The target is a bacterial DUF2249 domain-containing protein.

Target sequence: MAFLDNRGLEPPEPMMRVLEALARLGPEEELEVLNDRRPLFLYPILEERGYVHETTENPDGTVRIRIRRRQG

Starting nanobody, numbered sequentially along the chain: QVQLQESGGGLVQAGGSLRLSCAASGNVNRFRFMGWYRQAPGKEREFVAGISSGLKPAYADSVKGRFTISRDNAKNTVYLQMNSLKPEDTAVYYCAVEATGRYDPKTSELYWGQGTQVTVSS

Structure prediction before any mutation:
């Protein structure tokens, strides 16, 4: 499990940091990301690169995104 | 609810230049991140460039140094200057725009243009 805290960062830095982390992510490893808001530009990139993602919204409005390679 | 008017594509020889533009309009609170993705036939769509309302750009590694993204916030228009074009830049380029709903600033949606063909011949 790798973790990335993007809160307080201005676009596009959160997206670029996630993409960099995914390039280093092992094939069975999961990346967990904490963002100030949903990363709409990131989602199409994840899907096209064979990742699955799930976003949960925290009570304070921040979001947590769990990203892993599509298995199967 | 959001309309994107794309222009500027076409056919160019390798080494040449093109400039894309995408003008966004609609009943929204504000436009946030704006940019382009591209997709060549038989390949996966990939991010090209984007720019925030604070004018902070991001580029895919494959286009850094050759493409420049800019935006005019008064016109809600984003521009992509593409220089030193290569045959591998051939693709349909899709404008993508994030917009916040007029009545709920916590919600955003991503809107897609219809696509602009860019063809770079060797």
């Amino acid at each position: 499990m790798a973790f990335l805290d993007n809160r307080g960062l201005e676009p596009p830095e959160p997206m670029m940091r996630v993409l960099e982390a995914l390039a280093r992510l092992g094939p069975e490893e999961e990346l967990e990301v904490l963002n100030d808001r949903r990363p709409l530009f990131l989602y199409p990139i994840l899907e096209e690169r064979g990742y699955v993602h799930e976003t949960t919204e925290n009570p304070d409005g921040t979001v947590r995104i769990r990203i892993r390679r599509r298995q199967g | 609810q959001v309309q994107l008017q794309e222009s500027g594509g076409g056919l160019v020889q390798a080494g040449g230049s093109l400039r894309l533009s995408c003008a966004a309009s609609g009943n929204v609170n504000r436009f946030r991140f704006m940019g382009w993705y591209r997709q060549a036939p038989g390949k996966e769509r990939e991010f090209v460039a984007g720019i925030s309302s604070g004018l902070k750009p991001a580029y895919a590694d494959s286009v850094k140094g050759r493409f420049t993204i800019s935006r005019d916030n008064a016109k809600n228009t984003v521009y992509l200057q593409m220089n030193s074009l290569k045959p591998e830049d051939t693709a349909v380029y899709y404008c993508a725009v994030e917009a916040t709903g007029r009545y709920d600033p916590k919600t955003s949606e991503l809107y897609w243009g219809q696509g602009t063909q860019v063809t770079v011949s060797s």

All structures and binding outcomes here are computed predictions, and none has been measured.

## Round 1

S52I+K56R+E109L sends computed binding sharply down, and the parent sequence stays. In the parent, binder S52 in CDR2 rests on target P11, while K56 and E109 only graze the target. Branched isoleucine may crowd the proline, but the variant has no reliable pose in which to check.

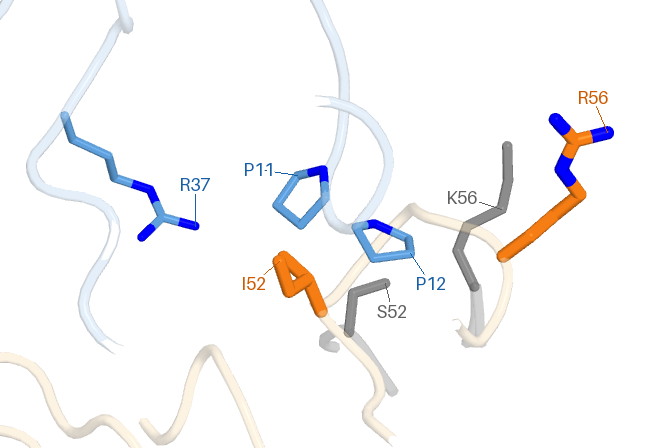
S52I and K56R overlaid on the parent's pose near target P11, P12 and R37, with old side chains gray, new ones orange and target residues blue. Here and below, any dashes link polar atoms that lie close in one sampled model; the text counts only contacts that most of the models share.

## Round 2

K56P+P57K+A96G is predicted to be very damaging, leaving the binder's placement uncertain. The CDR2 pair shifts a proline by one position beside target P12, which could reshape the loop. In CDR3, glycine removes the methyl group that A96 sets against target F41.

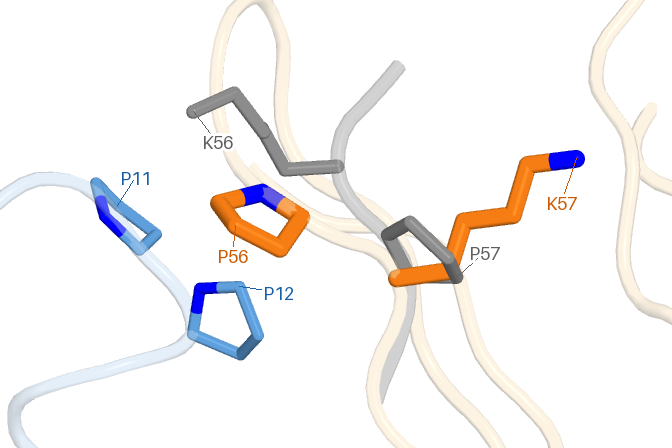
K56P and P57K overlaid on the parent's pose, with target P11 and P12.

## Round 3

G35Y+S52A+S108K underperforms badly in silico. Binder G35 in CDR1 lies just within reach of target F41, where a tyrosine may not fit. Alanine removes the hydroxyl at binder 52, and lysine brings charge near target L40. No dependable complex emerges to separate these effects.

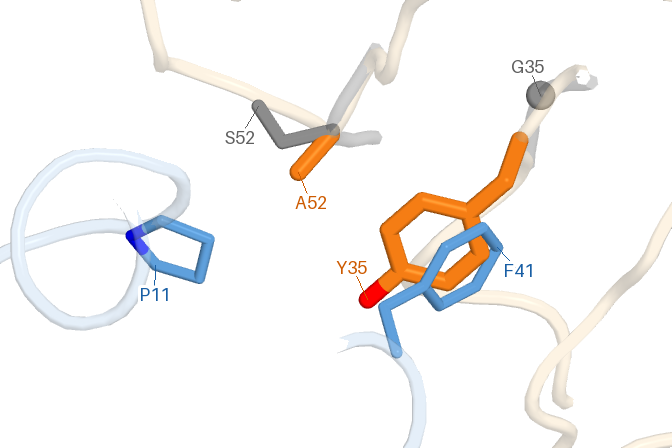
G35Y and S52A superimposed on the parent's pose, with target P11 and F41.

## Round 4

F33L+P57A ranks higher and becomes the parent sequence. In CDR1, F33 lies against target P11, P12, M15 and F41, and the smaller leucine keeps all but M15. A57, like the proline it replaces, only brushes target P12.

Binder K56 gains a salt bridge to target E13, while S52 stops packing on P11. CDR2 may be settling differently, though either substitution could be responsible.

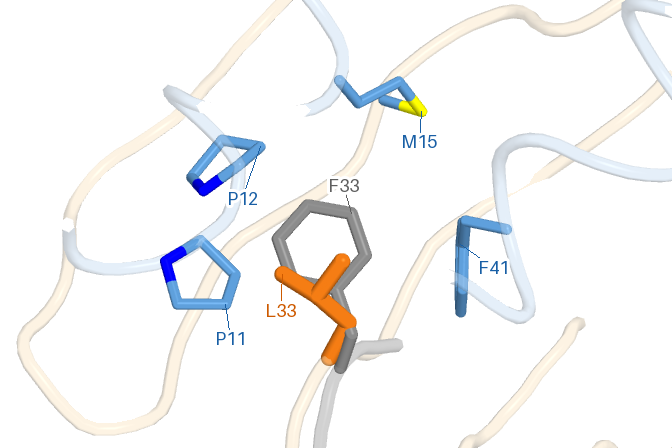
F33L among target P11, P12, M15 and F41.

## Round 5

With R32K+S52V+G54S, computed binding falls steeply and no convincing pose remains. The parent's S52 now hydrogen-bonds to target E10, which valine's side chain cannot do, and G54S adds bulk near the same glutamate. Binder R32 lies against target R37, and lysine retains that pairing of like charges.

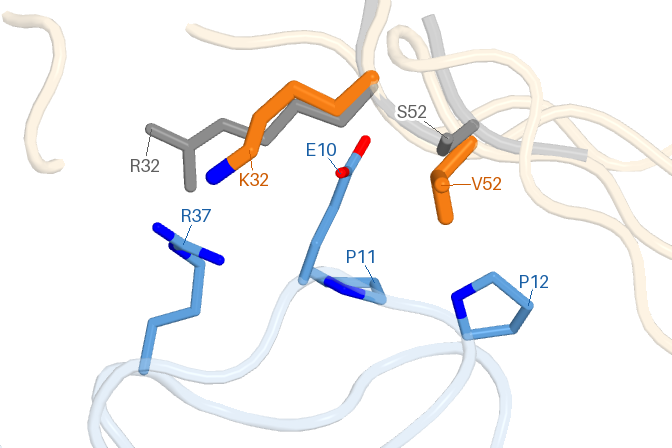
S52V and R32K laid onto the parent's pose, with target E10, P11, P12 and R37.

## Round 6

S52G+K106R+T107I is predicted to be advantageous and is carried forward. Glycine gives up the hydrogen bond to target E10, so that bond appears dispensable, and only skims P11 and P12. In CDR3, R106 lightly touches target R37 as well as D60 and G61, while binder 107 still makes no lasting contact.

Binder R30 gains a salt bridge to E10, R32 packs on P11, and L33 reaches M15. Framework E44 and E46 lose contacts with target E48, and F47 loses its packing on F41. Removing the serine may let CDR1 sit closer, but this round does not isolate it.

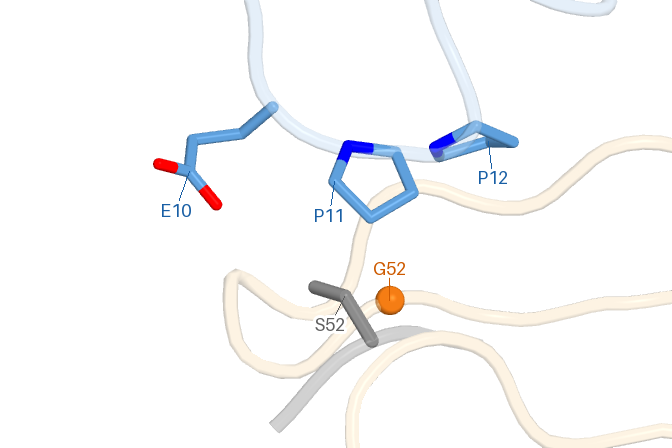
S52G beside target E10, P11 and P12.

## Round 7

V28D+N29Y+S108V outperforms the parent in silico and replaces it. Binder 28 and 29, in CDR1, have no steady target contact before or after. Where S108 merely grazed target R37 and L40, valine packs against both, plausibly because it suits the leucine and the aliphatic stem of the arginine.

Binder F47 regains target F41, and E98 picks up hydrogen bonds to the backbone of L40 and F41, although the R30 salt bridge disappears. Valine is the most direct explanation, but it is not tested alone.

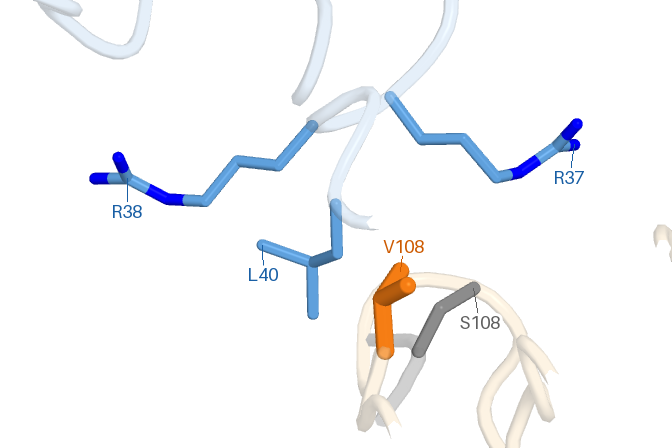
S108V with target R37, R38 and L40.

## Round 8

K56Q+P105D+L110Q is expected to be a much weaker binder, with no trustworthy pose. In the parent, L110 in CDR3 covers target L40 and F41, a hydrophobic patch that probably suits glutamine poorly. The variant also alters K56, which rests on target P12, and removes a loop-constraining proline near target R37.

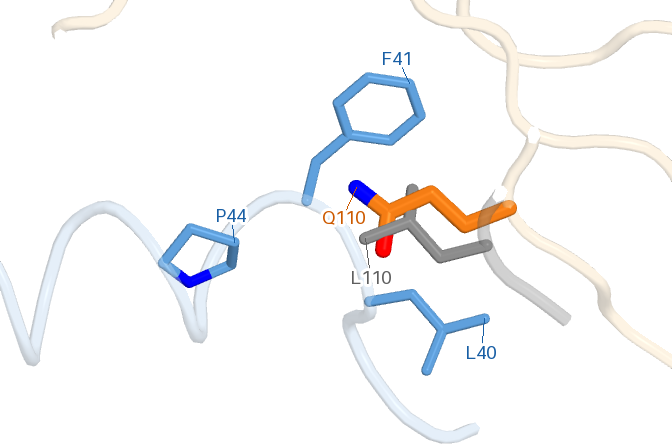
L110Q with target L40, F41 and P44.

## Round 9

G35V+V108I ranks far lower. Both add hydrophobic bulk: binder 35 gains a branched side chain next to target F41, and 108 grows by one carbon where valine already meets R37 and L40. As in round 3, crowding at 35 is plausible, but the binder cannot be placed well enough to confirm it.

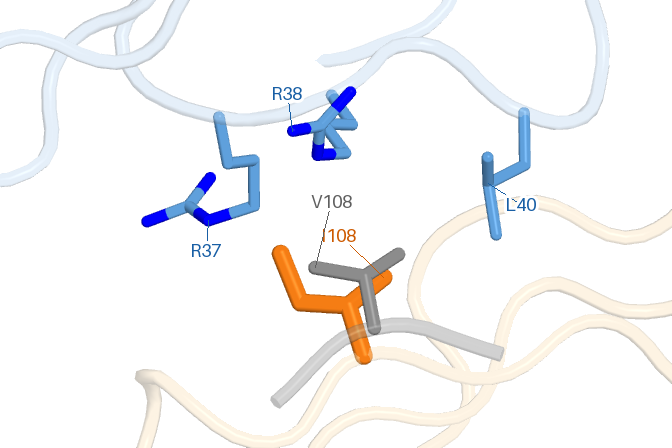
V108I overlaid on the parent's pose, with target R37, R38 and L40.

## Round 10

Computed binding drops heavily with A96F+P105T, and the docking becomes uncertain. Binder A96 already reaches target F41 with just a methyl group, so there may be no room for a ring. Threonine could also loosen CDR3 where P105 approaches target R37.

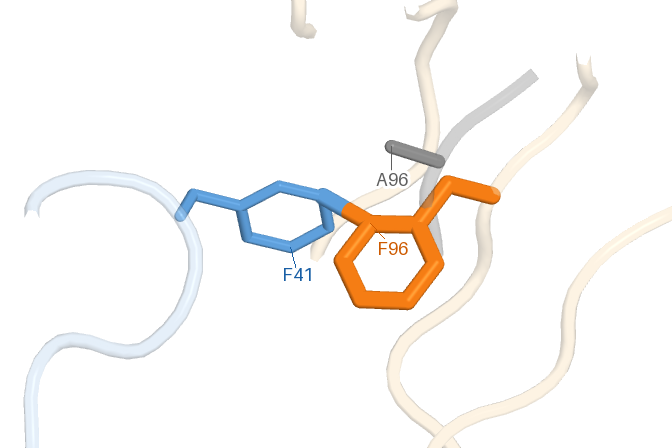
A96F next to target F41.

## Round 11

A57R+A58D underperforms the parent in silico, though less severely. In CDR2, R57 adds a glancing contact with target M16 to the one with P12. D58 packs on P12 and M16 as alanine did, but puts a carboxylate against nonpolar side chains, probably at a cost in desolvation. Binder R32 also loses its packing on target R37.

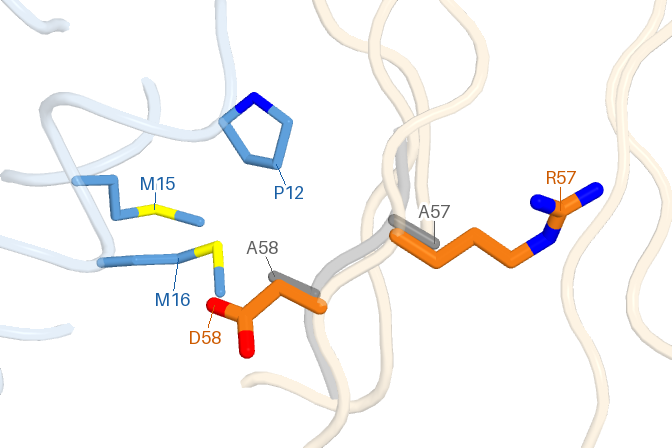
A58D and A57R with target P12, M15 and M16.

## Round 12

R32H+L33V+E98M is predicted to be strongly damaging. H32 only grazes target P11 and R37, both of which arginine packed against, and the shorter V33 keeps P11 and F41 but loses P12 and M15. M98 lies against target R37 and L40, yet cannot reproduce glutamate's hydrogen bonds to the L40 and F41 backbone. Thinner CDR1 packing and lost polar anchoring may both contribute.

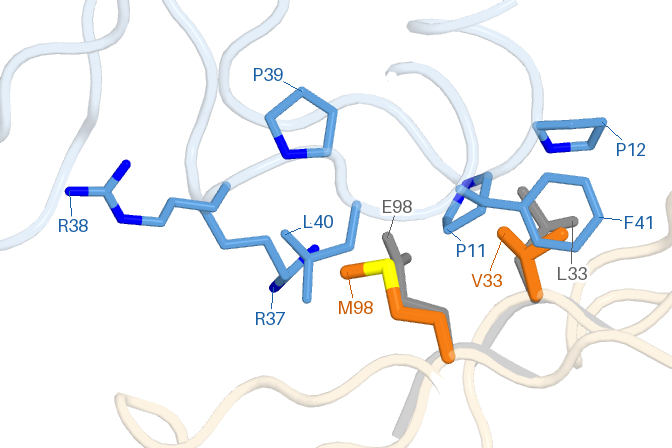
E98M and L33V with target P11, P12 and R37 through F41.

## Round 13

For G35L+A96S+E109D, computed binding goes far down, with no credible pose. Leucine again enlarges binder 35 beside target F41, while serine puts a hydroxyl where A96 meets that ring. E109D shortens a side chain only marginally touching target L40, so the changes around F41 seem the likelier cause.

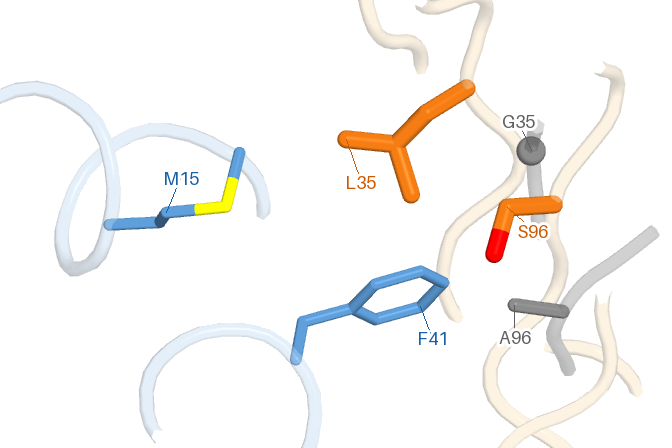
G35L and A96S with target M15 and F41.

## Round 14

G101L+Y103S is expected to be a stronger binder and becomes the parent sequence. Neither CDR3 position holds a steady contact with the target before or after, so the contacts do not explain the gain. An effect on loop conformation is possible.

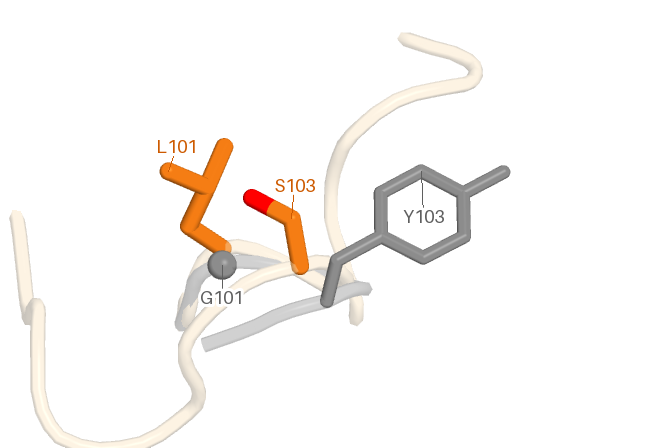
G101L and Y103S, with no target residue close enough to draw.

## Round 15

G52A+A58R+L110I ranks well below the parent and yields no reliable complex. Alanine adds a methyl near target P11 and P12, and arginine brings a long, charged chain to where A58 meets P12 and M16. Isoleucine keeps binder 110 hydrophobic but moves its branch point, which could spoil the fit on target L40 and F41.

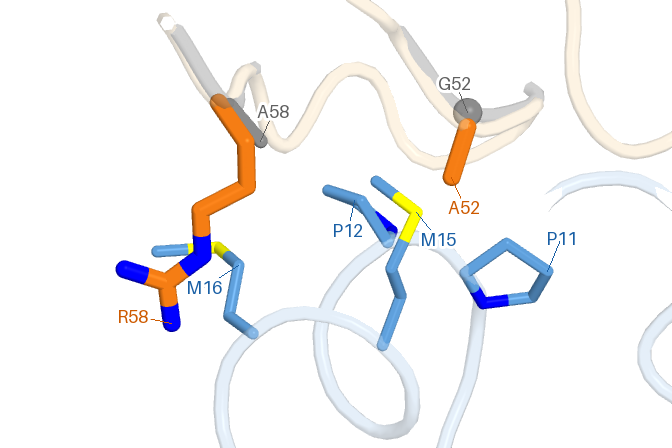
A58R and G52A superimposed on the parent's pose, with target P11, P12, M15 and M16.

## Round 16

K56Y+A58V+A96M underperforms by a wide margin in silico. Tyrosine replaces the lysine lying on target P12, and larger residues replace the alanines facing P12 and M16 (binder 58) and F41 (binder 96). Overfilling is a reasonable guess, though the pose is too uncertain to show it.

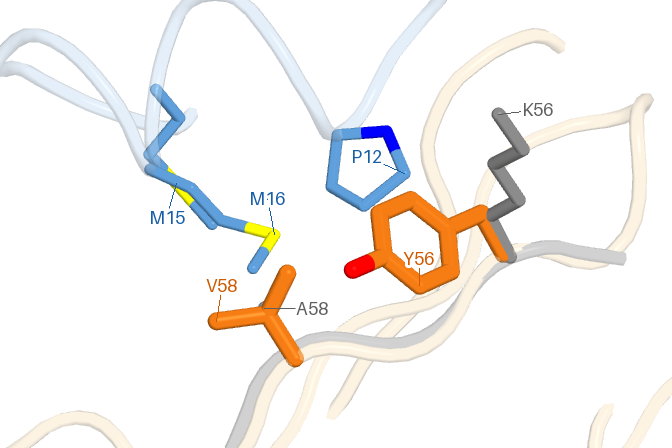
A58V and K56Y laid onto the parent's pose, with target P12, M15 and M16.

## What the predictions favor

The best design comes from round 14 and carries V28D+N29Y+F33L+S52G+P57A+G101L+Y103S+K106R+T107I+S108V. It ranks far above the start, with a confidently predicted interface.

Final sequence: QVQLQESGGGLVQAGGSLRLSCAASGNDYRFRLMGWYRQAPGKEREFVAGIGSGLKAAYADSVKGRFTISRDNAKNTVYLQMNSLKPEDTAVYYCAVEATLRSDPRIVELYWGQGTQVTVSS

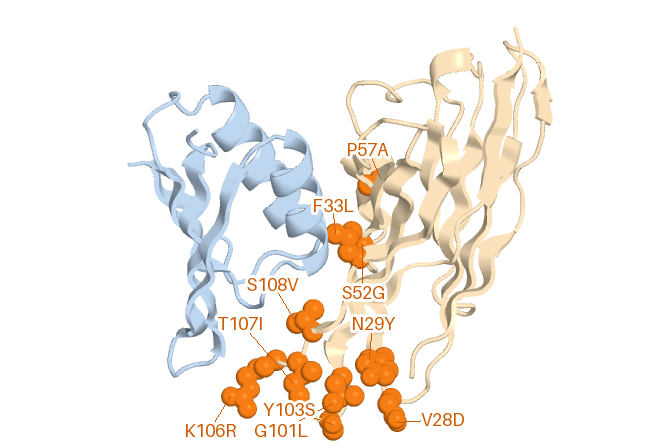
The whole final complex, with the target pale blue, the binder pale orange and side chains that differ from the start as orange spheres.

The predictions favor close hydrophobic packing around target F41, supplied by binder L33, Y37, F47, A96 and L110. Framework aromatics, never varied here, extend that surface: Y37 onto target P44 and I45, F47 onto M15 and I45, and W112 onto P44. Medium-sized aliphatic side chains suit the flanks, with L33 on target P11, P12 and M15, V108 on R37 and L40, and L110 on L40. Binder R32 and K56 lay long side chains against target P11 and P12, respectively.

Polar anchoring largely involves backbone. Binder E98 hydrogen-bonds to the main chain of target L40 and F41, and Y37 to that of F41, while the backbone of E46 and F47 bonds to target E48, and that of P105 to R37.

Small residues are favored where the surfaces appear closest: glycine at binder 35 and 52, and alanine at 58 and 96. Every variant replacing G35, A58 or A96 ranks lower, even with glycine at 96. Since substitutions always come in groups, these preferences are inferences, but the predictions argue against bulk beside target F41 or P11, charge at binder 58, a polar residue at 110, and giving up the hydrogen bonds of E98.